The target is a PIN domain-containing protein from Coriobacteriales.

Target sequence: MPQPSRVLLDTNVWLDAFDGARPRSRAANELIDACVRKGIELLYAVGTAKDVYYLVSASLKRQARAAGETLSEGQARAASAYAAACVANMDEIATAVGADSSDVWLARKYQRIHEDFEDCLVLAAARRAKVDFLVTSDDALLRHAPVAALSVDDFLALVGE

Starting nanobody, numbered sequentially along the chain: EVQLVESGGGLVQPGGSLRLSCAASGRTFSSYSMAWFRQAPGQEREFVAGIDRSGDDTLYADSVRGRFTNSRDNSKNTLYLQMNSLRAEDTAVYYCAATRLPLSAAVVHPLAYFYWGQGTLVTVSS

In silico complex, binder last:
Amino acid sequence: MPQPSRVLLDTNVWLDAFDGARPRSRAANELIDACVRKGIELLYAVGTAKDVYYLVSASLKRQARAAGETLSEGQARAASAYAAACVANMDEIATAVGADSSDVWLARKYQRIHEDFEDCLVLAAARRAKVDFLVTSDDALLRHAPVAALSVDDFLALVGE
Amino acid sequence: EVQLVESGGGLVQPGGSLRLSCAASGRTFSSYSMAWFRQAPGQEREFVAGIDRSGDDTLYADSVRGRFTNSRDNSKNTLYLQMNSLRAEDTAVYYCAATRLPLSAAVVHPLAYFYWGQGTLVTVSS
């Protein structure tokens, strides 16, 4: 069975990889590591880098506050530095899929079958890059995405991991 | 699947030495930056020492710098922590951890690490 060449990970898979508190963190990292090892090209919609940066730093800030501490300037700087390191790692191991007005137009069309507009921009990126698979944990995308979609666990099984 | 197993913990007197080992199984030990963390009762897990993929670059918490040496042998898939001049405040469960991220000051937080061992207890006591 031929190995996939190109796979696009949705935003939540990247977030799972960079946040060890998330229940799927281990599986997401195993997938990324397998792709790098096997030479499978990892892709992301360009907007995902922004989402990772802000959502990872927000997660760290929330965890600091839940521990009963006021958020210090040092903790805020550490959260931002970690988020920047995550984006730098994405740039090192994966390829951003650019977008223009045609992707926005296509995402608006995809909203007829999937309500979440950010997901539809990811679908447009998957189409632009002609990926073999979109990897997602979103059940709606797994059921009816207009591109081939797999969960993290199903992708790992497909590639013999 | 990466699995990490620590060993070498035990009871030691103040001023003594101990060497911890972390055996890694799985596919690509040399692809990870590695670190040691520790957790004393009632405290949060704290960074002790980190080492990059090749073993050429290391990072230490201020509290252990000069006393602890972190090293790795990629041919044996093993990470080591040599602990000298041990003090009572070094008493903790020690964990090894792995990350895909490059070693830097930005990756001293436990959330940066996604593979963890189960820990080995070090007790420094008379």

Structures and effects on binding were all computed, and none was measured.

The first design mutated the binder's Arg27 to Tyr in CDR1, and it outperformed the starting nanobody in silico by a wide margin. Arg27 had formed a salt bridge with the target's Glu161, but it also lay against the target's Arg37, pairing two positive charges. Tyr27 only grazed the target's Asp33, so the gain may have come from relieving that repulsion. In CDR3, Leu111 gained a backbone hydrogen bond to the target's Gly20 and Tyr115 engaged Asn29, although two other salt bridges were lost. This design became the template.

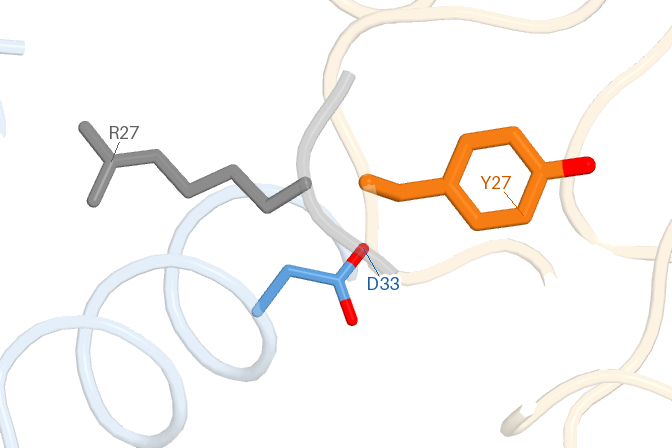
Arg27 to Tyr near Asp33, with the old binder laid onto the new pose, the old side chain in gray, the new one in orange and target residues in blue. Here and below, any dashes link polar atoms that lie close in one sampled model; only those that persist from model to model count as bonds in the text.

Mutating Arg100 to Leu in CDR3 was predicted to be strongly deleterious. The arginine had hydrogen-bonded to the target's Asn29 and Asn89 while packing against Ile32 and Ile93. Leucine has no polar tip to make such bonds, and the binder could no longer be placed reliably on the target.

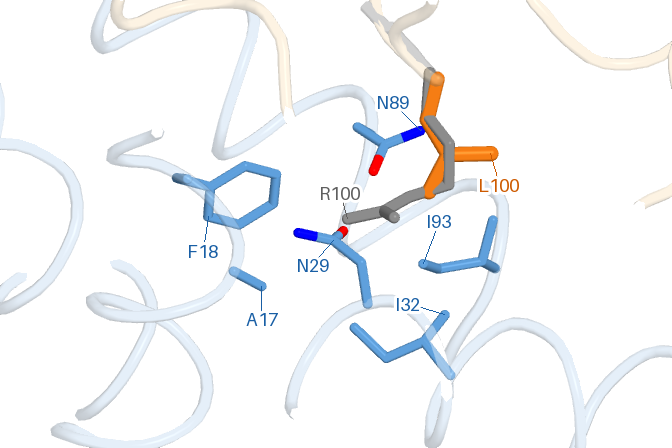
Arg100 to Leu, laid onto the template's pose, with target residues including Asn29, Ile32 and Asn89.

A design combining Tyr32 to His in CDR1 with Arg100 to Trp came out far behind in the prediction. Tyr32 had packed on and hydrogen-bonded to the target's Asp33, so two polar contact points changed at once. No dependable pose emerged, and the loss could not be assigned to either mutation alone.

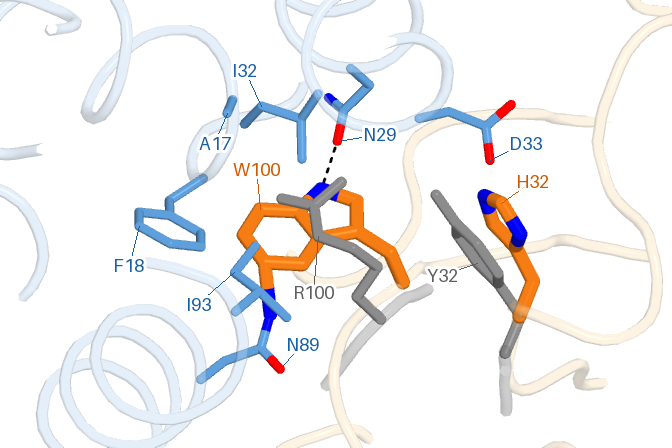
Arg100 to Trp and Tyr32 to His, with target residues including Asn29, Asp33 and Asn89.

Thr28 to Ile, in CDR1, was predicted to be neutral. Threonine had just brushed the target's Arg37, and isoleucine packed against it, but this extra contact apparently counted for little. The template kept Thr28.

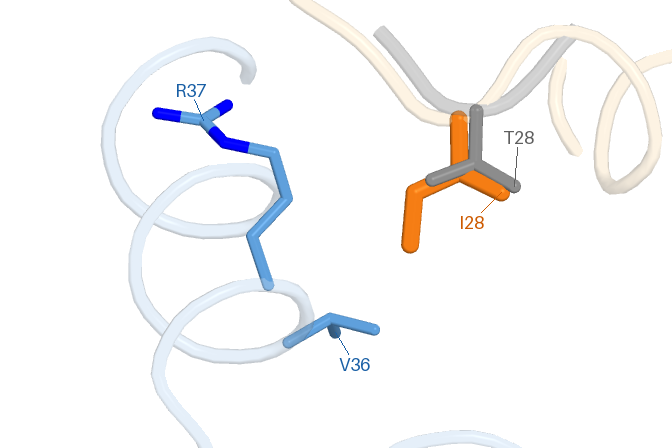
Thr28 to Ile beside the target's Val36 and Arg37.

With Arg100 mutated to Lys, the binder underperformed badly in silico and had no well-defined pose. Lysine preserved the positive charge, so charge alone seemed insufficient. Arginine's flat guanidinium group can donate hydrogen bonds in several directions, which probably let it link the target's Asn29 and Asn89.

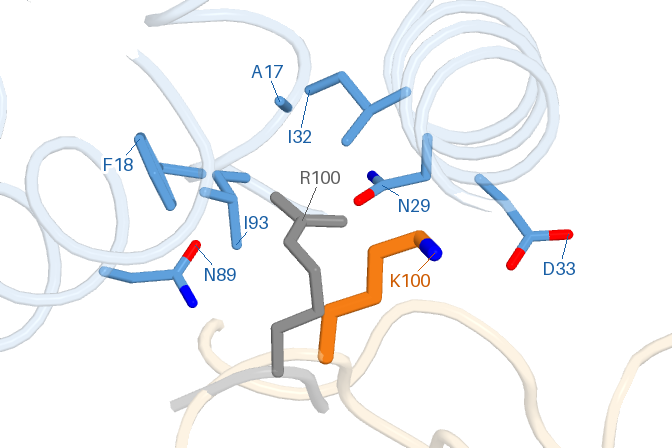
Arg100 to Lys, with target residues including Asn29, Asp33 and Asn89.

Arg100 to Met also came out far behind in the prediction, again with an uncertain placement. Methionine's long, flexible chain might suit the target's Ile32 and Ile93, but it cannot supply arginine's hydrogen bonds. Arg100 stayed in the template.

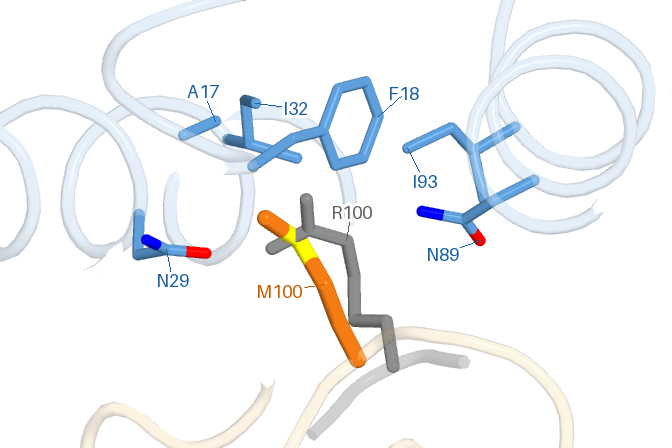
Arg100 to Met, with target residues including Ile32, Asn89 and Ile93.

Thr28 to Leu ran about level with the template in silico. The faint contact with the target's Arg37 disappeared, and leucine found no stable partner. Since neither adding nor removing contact had mattered, position 28 looked peripheral, and threonine was retained.

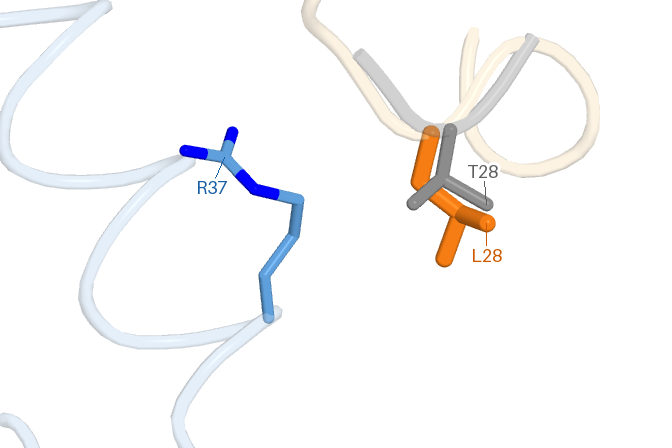
Thr28 to Leu near the target's Arg37.

Two CDR3 mutations together, Leu101 to Ile and Phe114 to Val, were predicted to be beneficial. Ile101 occupied the same largely hydrophobic patch as leucine, formed by the target's Phe18, Tyr82, Ala85, Cys86 and Asn89. The smaller Val114 gave up phenylalanine's contacts with Ala17 and Phe18 but kept Asn29. Meanwhile, the binder's Val107 settled against the target's Tyr82 and His109 against Leu60, suggesting that the loop fitted better. Neither mutation was tested alone, and both entered the template.

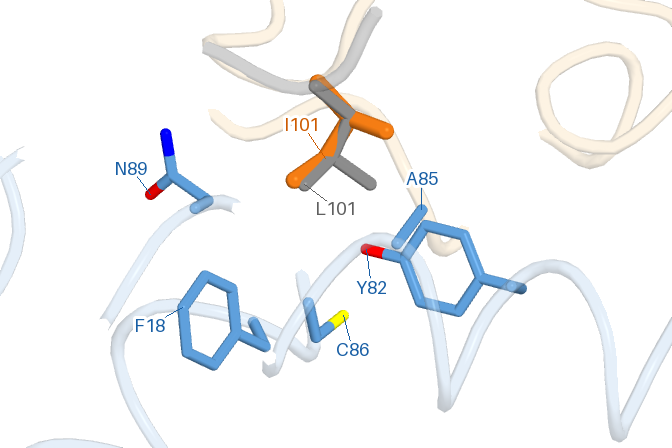
Leu101 to Ile among the target's Phe18, Tyr82, Ala85, Cys86 and Asn89.

Arg100 to Leu, made on this updated template, was again predicted to be strongly deleterious. This time the contacts could be followed. Leucine still packed on the target's Ile32, but the hydrogen bonds to Asn29 and Asn89 were gone. The binder's Tyr32 also lost its bond to Asp33, and Ile101 slipped away from Cys86 and Asn89. A few new contacts did not compensate, suggesting that Arg100 helped hold its neighbors in place.

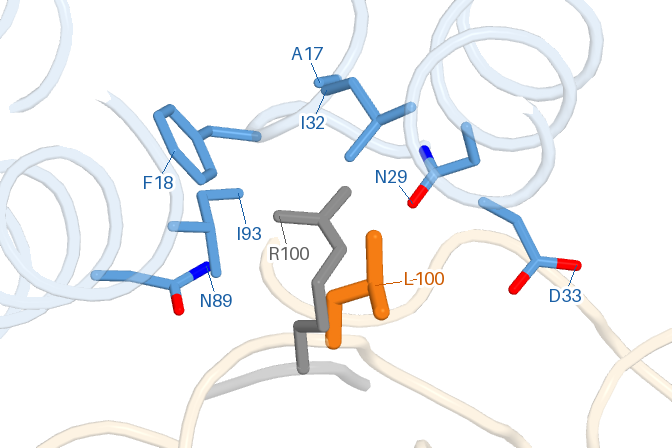
Arg100 to Leu, with target residues including Asn29, Ile32, Asp33 and Asn89.

The design carrying Ala106 to Gly in CDR3 came out ahead in the prediction. Alanine had packed against the target's Ala81 and Tyr82, whereas glycine made no lasting contact, so local packing did not explain the gain. Farther away, the binder's Val2 gained a backbone hydrogen bond to the target's Glu30, and Tyr115 packed against that same residue. Glycine's flexibility may have allowed a small adjustment of the pose. Gly106 was carried forward.

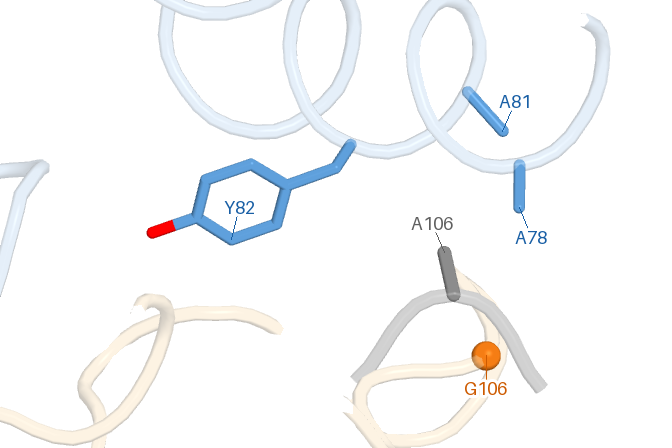
Ala106 to Gly beside the target's Ala78, Ala81 and Tyr82.

Tyr113 to Met, also in CDR3, underperformed the template in silico. Both side chains hardly reached the target's Gly20, and the differences lay elsewhere. The binder's Leu111 traded its packing on Asp19 and Leu60 for Ala21, and Tyr115 stopped packing on Glu30. The aromatic ring may have supported the loop's shape, so it was kept.

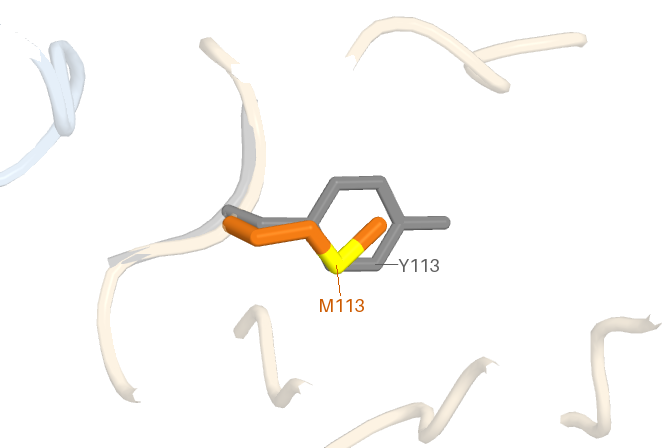
Tyr113 to Met, with no target residue close enough to be drawn.

Changing His109 to Thr in CDR3 was predicted to be neutral. Histidine had rested on the target's Leu60, which the shorter threonine only skimmed. That contact appeared dispensable, but the template stayed as it was.

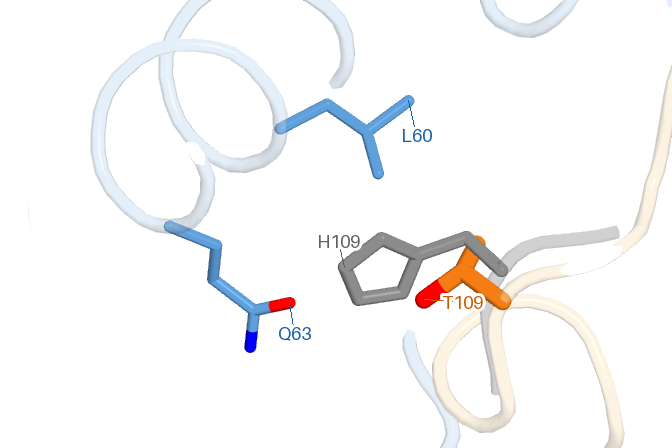
His109 to Thr near the target's Leu60 and Gln63.

Pairing Tyr32 to Arg with Leu111 to Gly put the binder behind in the prediction. Arg32 replaced tyrosine's contacts with a salt bridge to the target's Asp33 and a hydrogen bond to Asn29. Gly111 kept the backbone bond to Gly20 but had no side chain to pack on Asp19 and Leu60. The binder's Arg100 also gained a salt bridge to Asp33 while losing its hydrogen bond to Asn89. Either mutation could have been responsible, and neither was adopted.

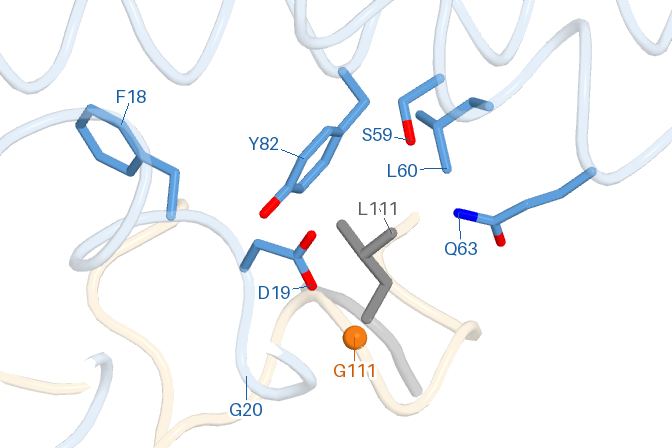
Leu111 to Gly, with target residues including Asp19, Gly20 and Leu60.

Ile101 to Gln underperformed sharply in silico. Glutamine still touched the target's Tyr82, Ala85 and Cys86 but lost Phe18 and Asn89. A polar amide is costly to bury, and it probably suited this patch less well than leucine or isoleucine. The binder's Arg100 again exchanged its Asn89 hydrogen bond for a salt bridge to Asp33.

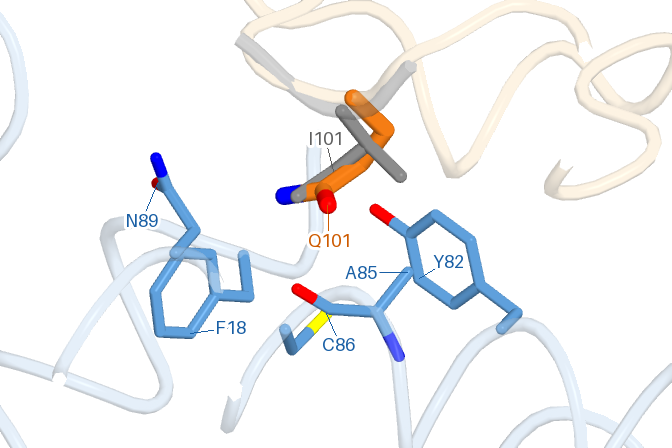
Ile101 to Gln among the target's Phe18, Tyr82, Ala85, Cys86 and Asn89.

Mutating Tyr115 to Ser, at the end of CDR3, was predicted to be highly deleterious. Tyrosine had lain along a target helix, packing on Arg26, Asn29 and Glu30 and hydrogen-bonding to Asp33 and the backbone of Asn29 and Glu30. Serine kept a hydroxyl but was presumably too short to deliver it, and made no steady contact. New salt bridges from the binder's Glu1 and Arg100 did not make up the loss.

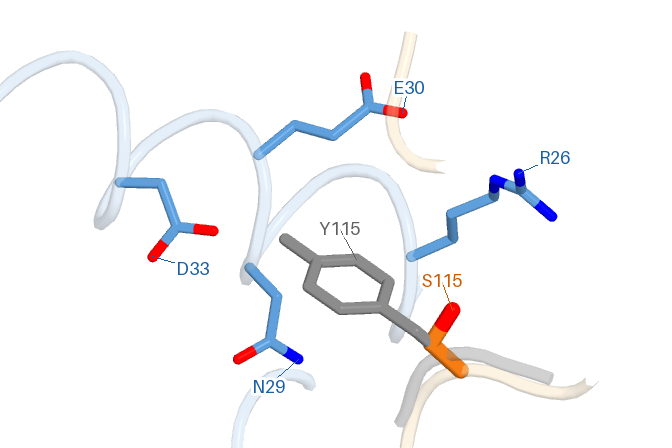
Tyr115 to Ser, facing the target's Arg26, Asn29, Glu30 and Asp33.

Tyr115 to Gly likewise fell far behind in the prediction. The position lost its hold on the helix, while the binder's Val2 and Arg100 lost their hydrogen bonds to the target's Glu30 and Asn89, respectively. As with serine, a small residue apparently could not replace tyrosine's reach and surface, and Tyr115 remained.

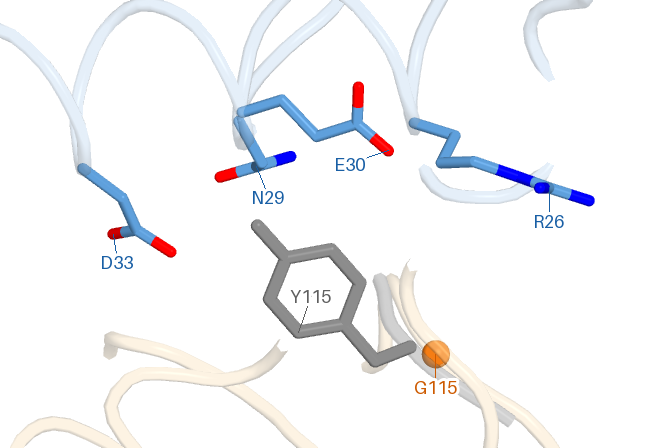
Tyr115 to Gly, facing the target's Arg26, Asn29, Glu30 and Asp33.

The best design overall carried Arg27 to Tyr, Leu101 to Ile, Ala106 to Gly and Phe114 to Val. It far outperformed the starting nanobody in silico, with a confidently predicted interface.

Its sequence: EVQLVESGGGLVQPGGSLRLSCAASGYTFSSYSMAWFRQAPGQEREFVAGIDRSGDDTLYADSVRGRFTNSRDNSKNTLYLQMNSLRAEDTAVYYCAATRIPLSAGVVHPLAYVYWGQGTLVTVSS

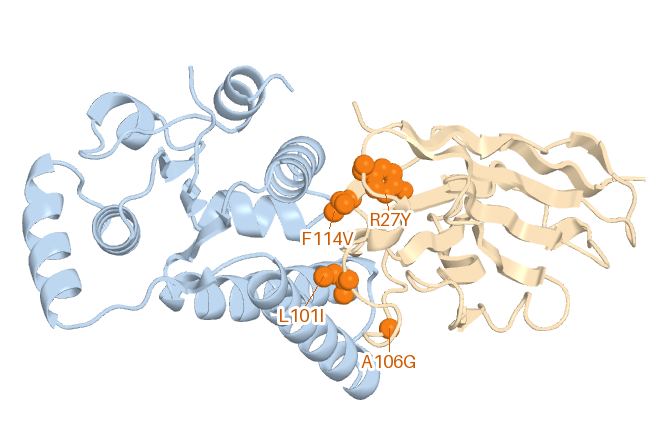
The whole final complex, with the target in pale blue, the binder in pale orange and the side chains that differ from the start as orange spheres.

Against this target, the predictions favored an interface carried mainly by three CDR3 positions. Position 100 called for arginine, linking the target's Asn29 and Asn89, and even lysine could not stand in. Position 101 suited a branched hydrophobic side chain against Phe18 and Tyr82. Position 115 favored tyrosine, with a ring to cover the helix around Asn29 and Glu30 and a hydroxyl to reach its polar groups.

Around that core, the predictions preferred a neutral tyrosine to arginine at position 27 and glycine to alanine at 106, and they accepted valine at 114 alongside Ile101. They also supported keeping Tyr113 and, less certainly, Tyr32 and Leu111, while positions 28 and 109 tolerated the changes tried. They argued against a positive charge beside the target's Arg37, a polar residue at 101 and a small one at 115. Extra salt bridges were no guide to predicted binding: several designs gained one between Arg100 and the target's Asp33, lost the hydrogen bond to Asn89, and came out behind.